Target (bacterial Activator of Hsp90 ATPase homologue 1/2-like C-terminal domain-containing protein): MKTQIGPLHVRRSAWIGAPPERVWPHFESFEAFNAWYGTGHRLIEYEPQVGGMVVTHAVADSKPGEALVFSGRVLVCDPPLELTFEQDWLGHGWLAPAKITMLLTPVNGGTLVEIIHHGFEATSTSPGEELNGFEAGWDNHHVLRLRELVEGG
Starting binder (a nanobody): QVQLVESGGGLVQAGGSLRLSCAVSGRNLDRFVIGWFRQAPGKEREFVATIFWKSGYTLYADSVKGRFTISRDTAKNMVFLQMNSLKIEDTALYYCAVLKYRRSFYVNRPSEYNYWGQGTQVTVSS

Backbone model:
């Protein structure tokens, strides 16, 4: 793992009955990533290399009259173990971007997949309140869909 | 610098069609979001439609969904707005605008857009 994760984070995980090398193909293209990560938001762009962009239409986070687009630069792409990208919300009062880190850890012949939304220490003057909001908003849908795709394939 | 030139405006009867064009100057449009906004007299500029240059992903205002289509020609650096089933309330000055994104944004907010054209008038008569 190349990314440091501070104490203010939201973590969602699932164990997948396949090694990381069988999980990682679902991170390698727009179509493969969108099949599990795009089900709650609409994926617009996905460039899985350092300096690439992850761009999503945040349908679920958009209030009536809003069309929020999250755009974040890929900071780490270390197959088959880590993808980290920024989630920048400067127009919403954030002072610095948060990060989303996806980790694949070999465990018992399978993979522990973790999605970690973190870095709230730097996003606002109320980082604990930010954490509570995102803790309430995240569920396990993404990791469970990924497990379904890997184990069903 | 990015320059935008709109064309194709005019007078059209309600129920008719019109096609607007926007020529976009610049190098490497990969991070461009190109949108159409409109402004009726005495009103704020309002979002109409947008297209992400690289992906071709589109979004529309609810008031035009199903009637207007945004598209792009990547070879000619052109963006188009096909306007069908025009209504009197579509009368406005239509602007092409560009957002060069590095960060998250509200695609339907005029304040997010860095570059603007001069506008082309669309007038829909009864």
């Amino acid at each position: 793992m190349k990314t440091q994760i501070g104490p203010l984070h939201v973590r969602r995980s699932a164990w997948i009955g396949a090694p990381p090398e069988r999980v990682w193909p679902h991170f390698e293209s727009f179509e493969a990533f969108n099949a599990w990560y795009g089900t709650g938001h609409r994926l617009i762009e996905y460039e899985p290399q350092v300096g690439g962009m992850v761009v999503t239409h945040a349908v679920a986070d958009s209030k009536p009259g809003e069309a929020l687009v999250f755009s974040g630069r890929v900071l780490v792409c270390d197959p088959p173990l880590e993808l980290t990208f920024e989630q920048d919300w400067l127009g919403h009062g954030w002072l610095a971007p948060a990060k989303i880190t996806m980790l694949l850890t070999p465990v018992n012949g399978g993979t522990l997949v973790e999605i970690i939304h973190h870095g709230f220490e730097a996003t606002s003057t109320s980082p604990g309140e930010e954490l509570n909001g995102f803790e309430a908003g995240w569920d396990n849908h993404h990791v469970l869909r990924l497990r379904e795709l890997v184990e069903g394939g | 610098q990015v320059q935008l030139v709109e064309s194709g405006g005019g007078l059209v009867q309600a129920g008719g069609s019109l096609r607007l064009s926007c020529a976009v100057s610049g190098r490497n449009l990969d991070r461009f979001v190109i949108g159409w906004f409109r402004q009726a007299p005495g009103k704020e500029r309002e979002f109409v439609a947008t297209i992400f240059w690289k992906s071709g992903y589109t979004l529309y205002a609810d008031s035009v969904k199903g009637r207007f289509t945004i598209s792009r020609d990547t070879a000619k650096n052109m963006v188009f707005l096909q306007m069908n089933s025009l209504k009197i309330e579509d009368t406005a000055l239509y602007y092409c605008a560009v957002l060069k994104y590095r960060r998250s944004f509200y695609v339907n907010r005029p304040s997010e857009y860095n570059y603007w054209g001069q506008g082309t008038q669309v007038t829909v008569s009864s």

Every structure and every statement about binding on this page was computed, not measured. Residues are numbered sequentially along each chain as shown, not by an antibody scheme.

The modelled site is a run of target strands and loops. One part, around Glu45, Glu47 and Met53, faced Arg31 in CDR1 and Lys54 in CDR2. Next to it, Phe52, Ser55, Tyr57 and Leu59 of CDR2 lay over Arg42, Ile44, His57 and Val69. The long CDR3, roughly Tyr101 to Asn108, ran along Gly65 to Ser71 and reached Asp88 and Leu90. Each mutant below was built on the current lead, and its replacements were kept only if it was predicted to bind better.

## Mutant 1: glutamate in place of Tyr57

Tyr57 of the binder, in CDR2, packed against the target's Arg42, Ile44 and His57 and hydrogen-bonded to His57. Versus the current lead, the mutant with glutamate here was predicted to bind far worse. The model no longer placed the binder with confidence, so there were no new contacts to read. A likely reason is the loss of the aromatic ring, which glutamate cannot replace against Ile44.

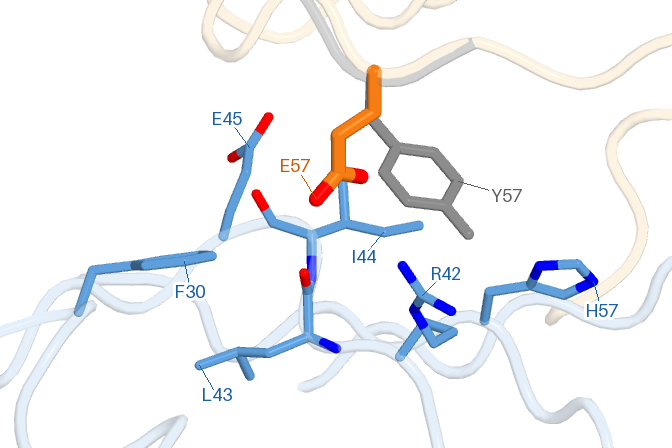
Glutamate (orange) in place of the binder's Tyr57 (gray), laid onto the earlier pose, with Arg42, Ile44, Glu45 and His57 of the target in blue. The close-ups each come from a single predicted structure, whose polar contacts are dashed; the text counts only contacts that most of the models share.

## Mutant 2: proline for Thr58, arginine for Tyr101, glutamine for Asn114

Tyr101 hydrogen-bonded to the target's Glu45. Thr58 and Asn114 had no steady contact with the target. In the presence of all three replacements, predicted binding to the target appeared greatly diminished, and no reliable placement emerged. The contacts don't explain why: arginine should, on charge alone, tolerate Glu45. With three changes made together, none can be singled out.

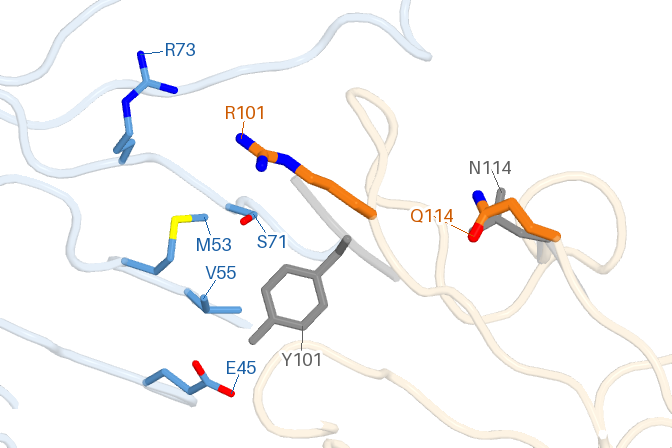
Arginine in place of Tyr101 and glutamine in place of Asn114, laid onto the earlier pose near Glu45, Met53, Val55, Ser71 and Arg73 of the target.

## Mutant 3: glutamine for Arg31, leucine for Phe52, methionine for Ser55

Arg31 formed salt bridges with the target's Glu45 and Glu47 and packed on Met53. Phe52 packed on Ile44 and Val69, and Ser55 on Ile44. Should the binder carry this trio, its affinity for the target was predicted to fall sharply. The interface could not be modelled with confidence. Glutamine has no charge to offer the two glutamates, which may have contributed, but the trio does not separate that from the other two changes.

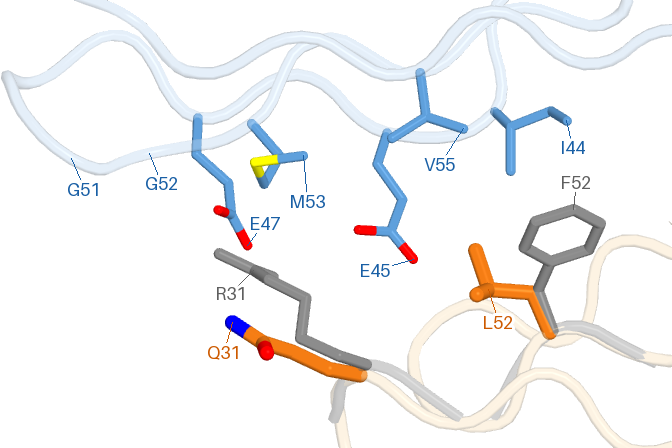
Glutamine in place of Arg31 and leucine in place of Phe52, laid onto the earlier pose, with Ile44, Glu45, Glu47 and Met53 of the target.

## Mutant 4: threonine in place of Lys54

Lys54 packed on the target's Glu45 and formed a salt bridge with Glu47. Versus the current lead, the threonine mutant was predicted to bind far worse, again without a dependable pose. This was a single replacement, so the effect belongs to position 54. Threonine is short and uncharged, and the likely cost was the lost positive charge facing two acids.

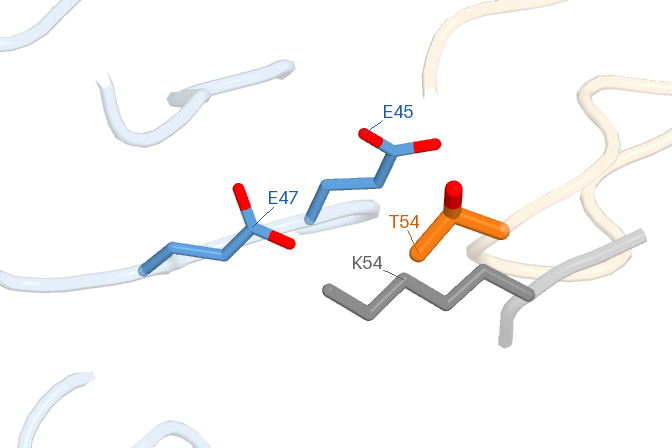
Threonine in place of Lys54, with Glu45 and Glu47 of the target.

## Mutant 5: leucine in place of Phe52

This mutant tested one member of the earlier trio alone. Phe52 packed on the target's Ile44 and Val69. In the presence of leucine, modelled binding to the target appeared greatly diminished, and the binder's position became uncertain. Leucine is still greasy, so the likely loss was the flat, larger aromatic ring.

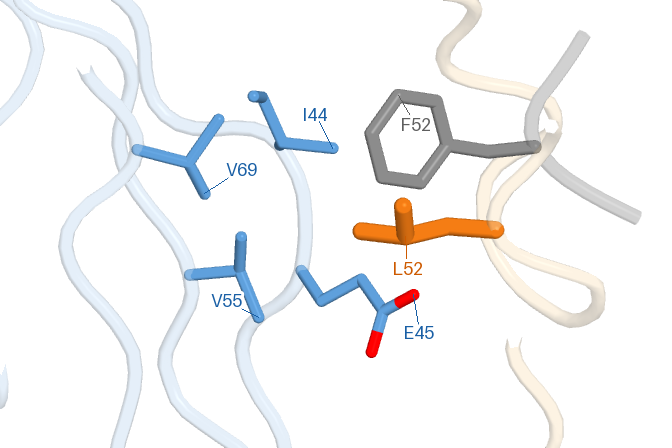
Leucine in place of Phe52, with Ile44, Glu45, Val55 and Val69 of the target.

## Mutant 6: methionine in place of Phe52

The same side chain, over the same Ile44 and Val69, was exchanged for a longer, flexible one. Should the binder carry methionine here, its affinity for the target was expected to fall sharply. No trustworthy contacts could be read from the model. As with leucine, the replacement was hydrophobic but not aromatic, which suggests that grease alone does not suffice at this position.

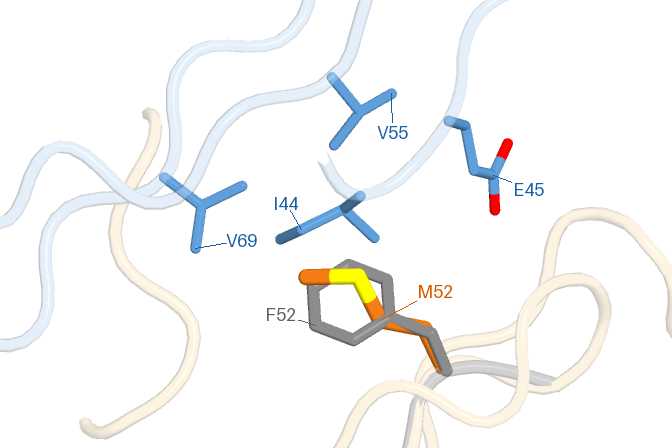
Methionine in place of Phe52, laid onto the earlier pose, with Ile44, Glu45, Val55 and Val69 of the target.

## Mutant 7: isoleucine for Arg31, arginine for Lys54, arginine for Tyr101

Arg31 and Lys54 both made salt bridges to the target's acidic patch, Arg31 with Glu45 and Glu47 and Lys54 with Glu47. Tyr101 hydrogen-bonded to Glu45. Versus the current lead, this mutant was predicted to bind far worse, with no settled arrangement at the interface. Isoleucine removed a charge facing the acids, a plausible part of the cost, though the three effects cannot be separated.

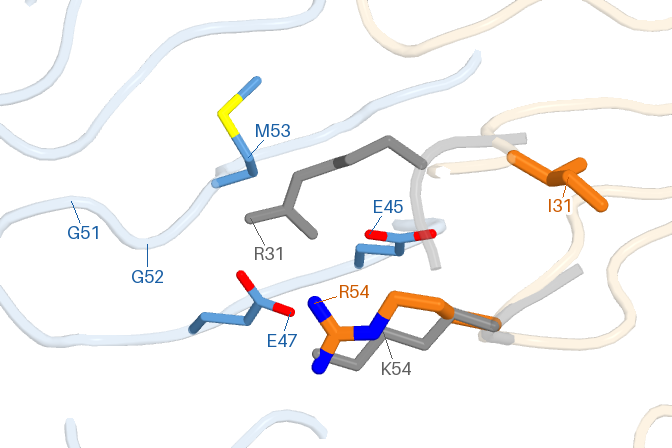
Isoleucine in place of Arg31 and arginine in place of Lys54, laid onto the earlier pose, with Glu45, Glu47 and Met53 of the target.

## Mutant 8: tyrosine in place of Phe105

Phe105, in CDR3, packed on the target's Val69 and paired with it backbone to backbone. In the presence of tyrosine, binding to the target appeared greatly diminished in the prediction, and the pose was lost. The replacement adds only a hydroxyl group to the ring, and the contacts do not explain so large a drop.

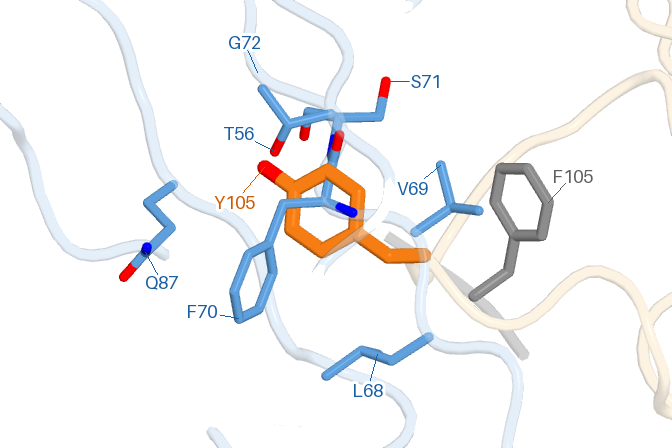
Tyrosine in place of Phe105, laid onto the earlier pose, with Leu68, Val69, Phe70 and Ser71 of the target.

## Mutant 9: glutamine in place of Asn114

Asn114 sits late in CDR3 and had no steady contact with the target. Should the binder carry glutamine here, its affinity for the target was predicted to rise, so this mutant became the current lead. Gln114 did not touch the target either. Elsewhere, Tyr101 now packed on Glu45, and Arg103 paired with Ser71 through the backbone and packed on Pro97. In exchange, Arg103 left Leu90, and Ser104 lost its hydrogen bonds to the backbone of Ser71 and Asp88. These mixed shifts do not explain the gain.

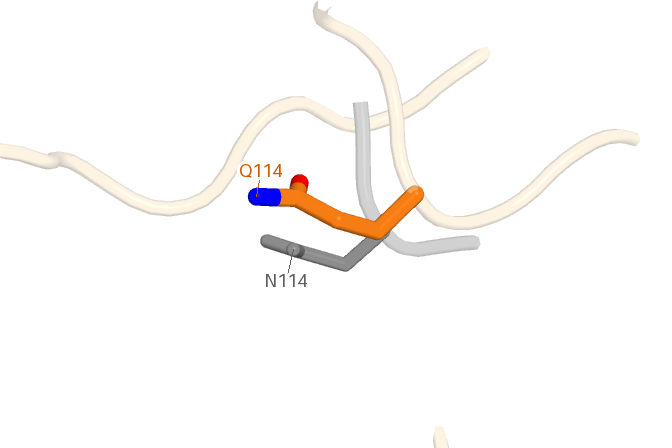
Glutamine in place of Asn114, with no target residue close enough to be drawn.

## Mutant 10: phenylalanine for Leu59, lysine for Phe105, threonine for Val107

Leu59 packed on the target's His57, and Phe105 on Val69. Val107 packed on Ala67 and Val69 and paired with Ala67 through the backbone. Versus the current lead, which now carried Gln114, this mutant was predicted to bind far worse, without a confident interface. Lysine would set a charge against greasy Val69, a possible contributor among three untested singly.

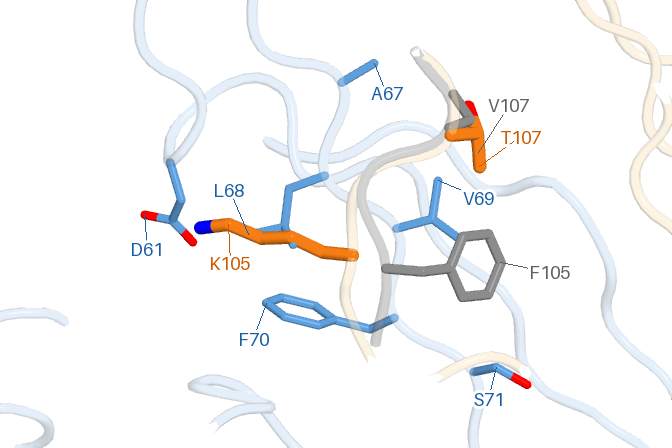
Lysine in place of Phe105 and threonine in place of Val107, laid onto the earlier pose, with Ala67, Leu68, Val69 and Phe70 of the target.

## Mutant 11: glutamate for Lys100, glycine for Ser104, alanine for Pro110

Ser104 packed on the target's Phe70, and its side chain hydrogen-bonded to the backbone of Gly91. Lys100 and Pro110 had no steady contact. In the presence of these replacements, predicted binding to the target appeared greatly diminished, although the binder could still be placed. Gly104 kept only a hydrogen bond from its backbone to Ser71. Arg103 regained packing on Leu90 but lost Pro97, and Tyr106 gained a hydrogen bond to Trp89. Glycine has no side chain to make the old contacts, which may have mattered, but the trio leaves this open.

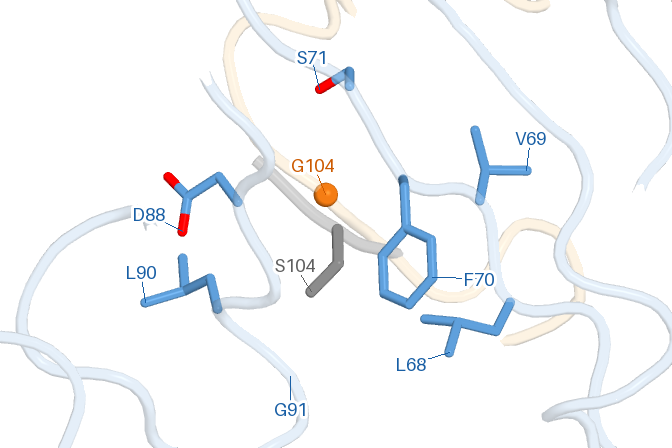
Glycine in place of Ser104, with Phe70, Ser71, Asp88, Leu90 and Gly91 of the target.

## Mutant 12: arginine in place of Tyr101

Here one replacement from two earlier groups stood alone. In the current lead, Tyr101 hydrogen-bonded to the target's Glu45 and packed on Glu45 and Val55. Should the binder carry arginine here, its affinity for the target was predicted to fall sharply, with no reliable pose. A positive charge near Glu45 was evidently not enough in the model. The missing aromatic ring is the likelier reason.

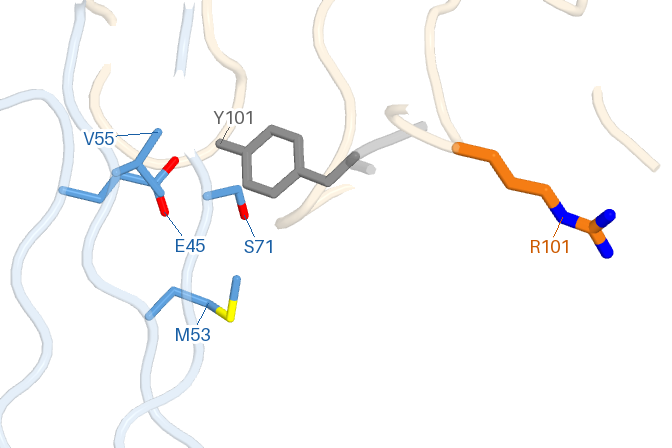
Arginine in place of Tyr101, laid onto the earlier pose, with Glu45, Met53, Val55 and Ser71 of the target.

## Mutant 13: glutamine for Arg102, phenylalanine for Tyr106, tyrosine for Val107

Arg102 made only a marginal contact with the target's Ser71. Tyr106 packed on Glu66 and Leu68, and Val107 on Ala67 and Val69, with backbone pairing to Ala67. Versus the current lead, this mutant was predicted to bind far worse, and its interface could not be resolved. Tyrosine is much larger than valine and may not have fitted beside Ala67, but no single change can be blamed.

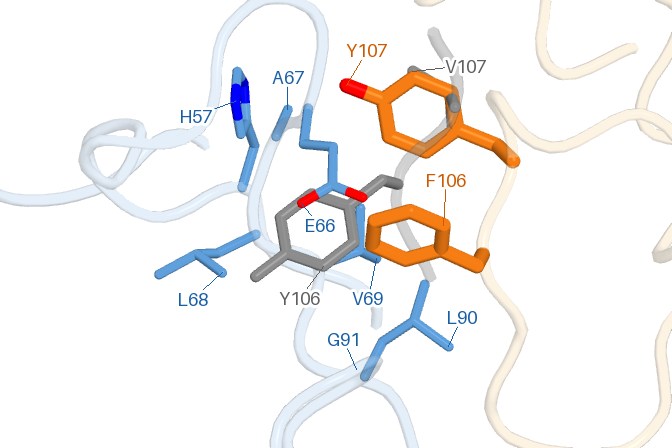
Phenylalanine in place of Tyr106 and tyrosine in place of Val107, with Glu66, Ala67, Leu68 and Val69 of the target.

## Mutant 14: glutamate for Arg102, serine for Phe105, serine for Asn108

Arg102 grazed the target's Ser71, and Phe105 packed on and paired with Val69. The side chain of Asn108 hydrogen-bonded to the backbone of Gly65 and Ala67. In the presence of these replacements, binding to the target appeared enhanced in the prediction, and all three entered the current lead alongside Gln114.

Glu102 formed a salt bridge with Arg73 and packed on Met53. Ser105 paired through its backbone with Val69 and Leu90, while its side chain hydrogen-bonded to the backbone of Val69, Asp88 and Leu90. Ser108 kept only the bond to Ala67. Arg103 and Ser104 lost some contacts, and Arg31 came close to the like-charged Arg73. The opposite charges of Glu102 and Arg73 offer one plausible reason, but the gain belongs to the group.

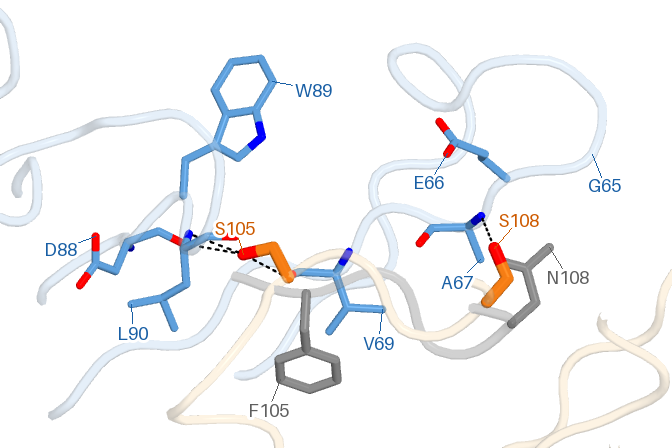
Serine in place of Phe105 and of Asn108, with Gly65, Ala67, Val69, Asp88, Trp89 and Leu90 of the target.

## Mutant 15: methionine in place of Ser105

This mutant changed only the newly introduced Ser105, with its hydrogen bonds to the target backbone and its packing on Trp89 and Leu90. Should the binder carry methionine instead, its affinity for the target was predicted to fall sharply. Met105 kept the backbone pairing with Val69 and packed on it, but the links to Asp88 and Leu90 were gone. Ser104 recovered contacts with Phe70, Ser71 and Asp88, evidently without making up the difference. Methionine's side chain cannot replace serine's hydrogen bonds, the probable reason.

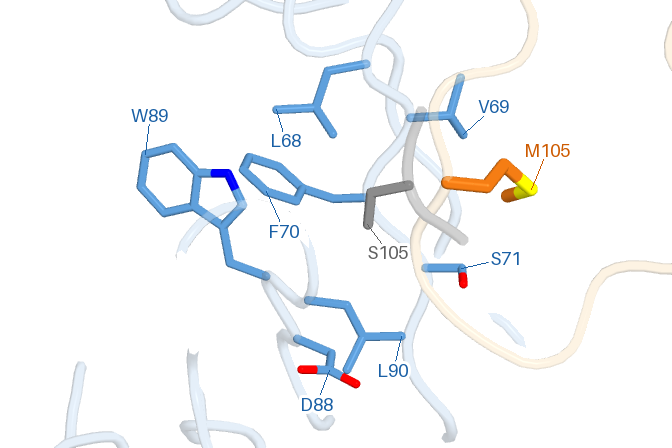
Methionine in place of Ser105, with Val69, Asp88, Trp89 and Leu90 of the target.

## Mutant 16: tyrosine for Leu59, glycine for Ser104, aspartate for Ser108

Leu59 packed on the target's His57 and Ala67, Ser104 only brushed Leu90, and the side chain of Ser108 hydrogen-bonded to the backbone of Ala67. Versus the current lead, this mutant was predicted to bind far worse. Yet Tyr59 kept both contacts, Asp108 hydrogen-bonded to the backbone of Gly65, Glu66 and Ala67, and Arg103 gained a salt bridge with Asp88. Tyr101 lost its packing on Glu45 and Met53, and Glu102 its packing on Met53. Aspartate's negative charge near Glu66 may have hurt, but the contacts don't settle it.

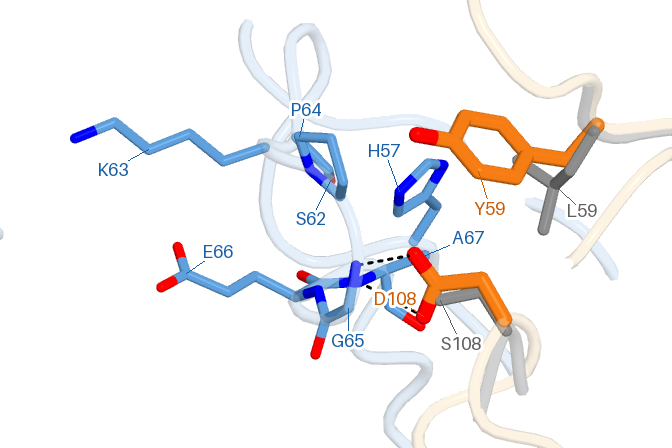
Aspartate in place of Ser108 and tyrosine in place of Leu59, with His57, Gly65, Glu66 and Ala67 of the target.

## The best design

Mutant 14 remained the lead. It carries Glu102, Ser105, Ser108 and Gln114, and was predicted to bind far better than the starting binder, with a confidently modelled interface.

Best design: QVQLVESGGGLVQAGGSLRLSCAVSGRNLDRFVIGWFRQAPGKEREFVATIFWKSGYTLYADSVKGRFTISRDTAKNMVFLQMNSLKIEDTALYYCAVLKYERSSYVSRPSEYQYWGQGTQVTVSS

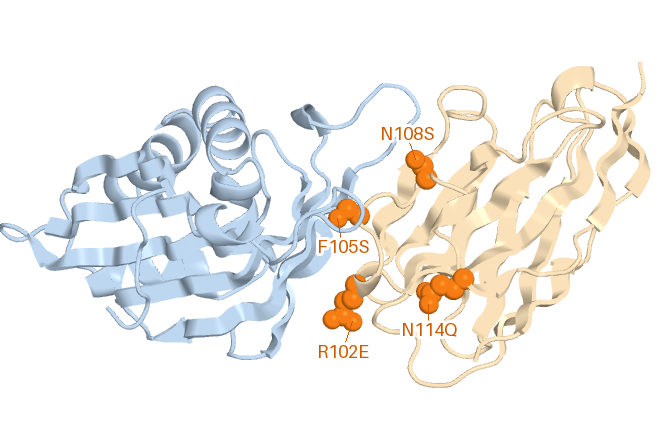
The whole complex, target pale blue and binder pale orange, with the side chains that differ from the start as orange spheres.

## What this target wants from a binder

The predictions favor positive charge opposite the target's Glu45 and Glu47. Lysine at 54 has the clearest support, since threonine alone failed there in the model. Arginine at 31 looks similar, but was only changed in groups.

They favor aromatic side chains at 52, over Ile44 and Val69, at 57, over Ile44 and His57, and at 101, beside Glu45 and Val55. Leucine and methionine at 52, glutamate at 57 and arginine at 101 were each predicted to be costly on their own.

Along the CDR3 edge, they favor a small polar residue at 105 that can bond to the target's backbone. Serine clearly outdid methionine there, though its advantage over phenylalanine was seen only alongside other changes. Glutamate at 102, facing Arg73, and serine at 108, near Ala67, share that doubt. Valine at 107, against Ala67 and Val69, is best left alone, as both groups that changed it fared badly, and the same caution covers Ser104 and Leu59. Glutamine at 114 helped in the model without touching the target, a reminder that contacts alone do not account for every predicted gain.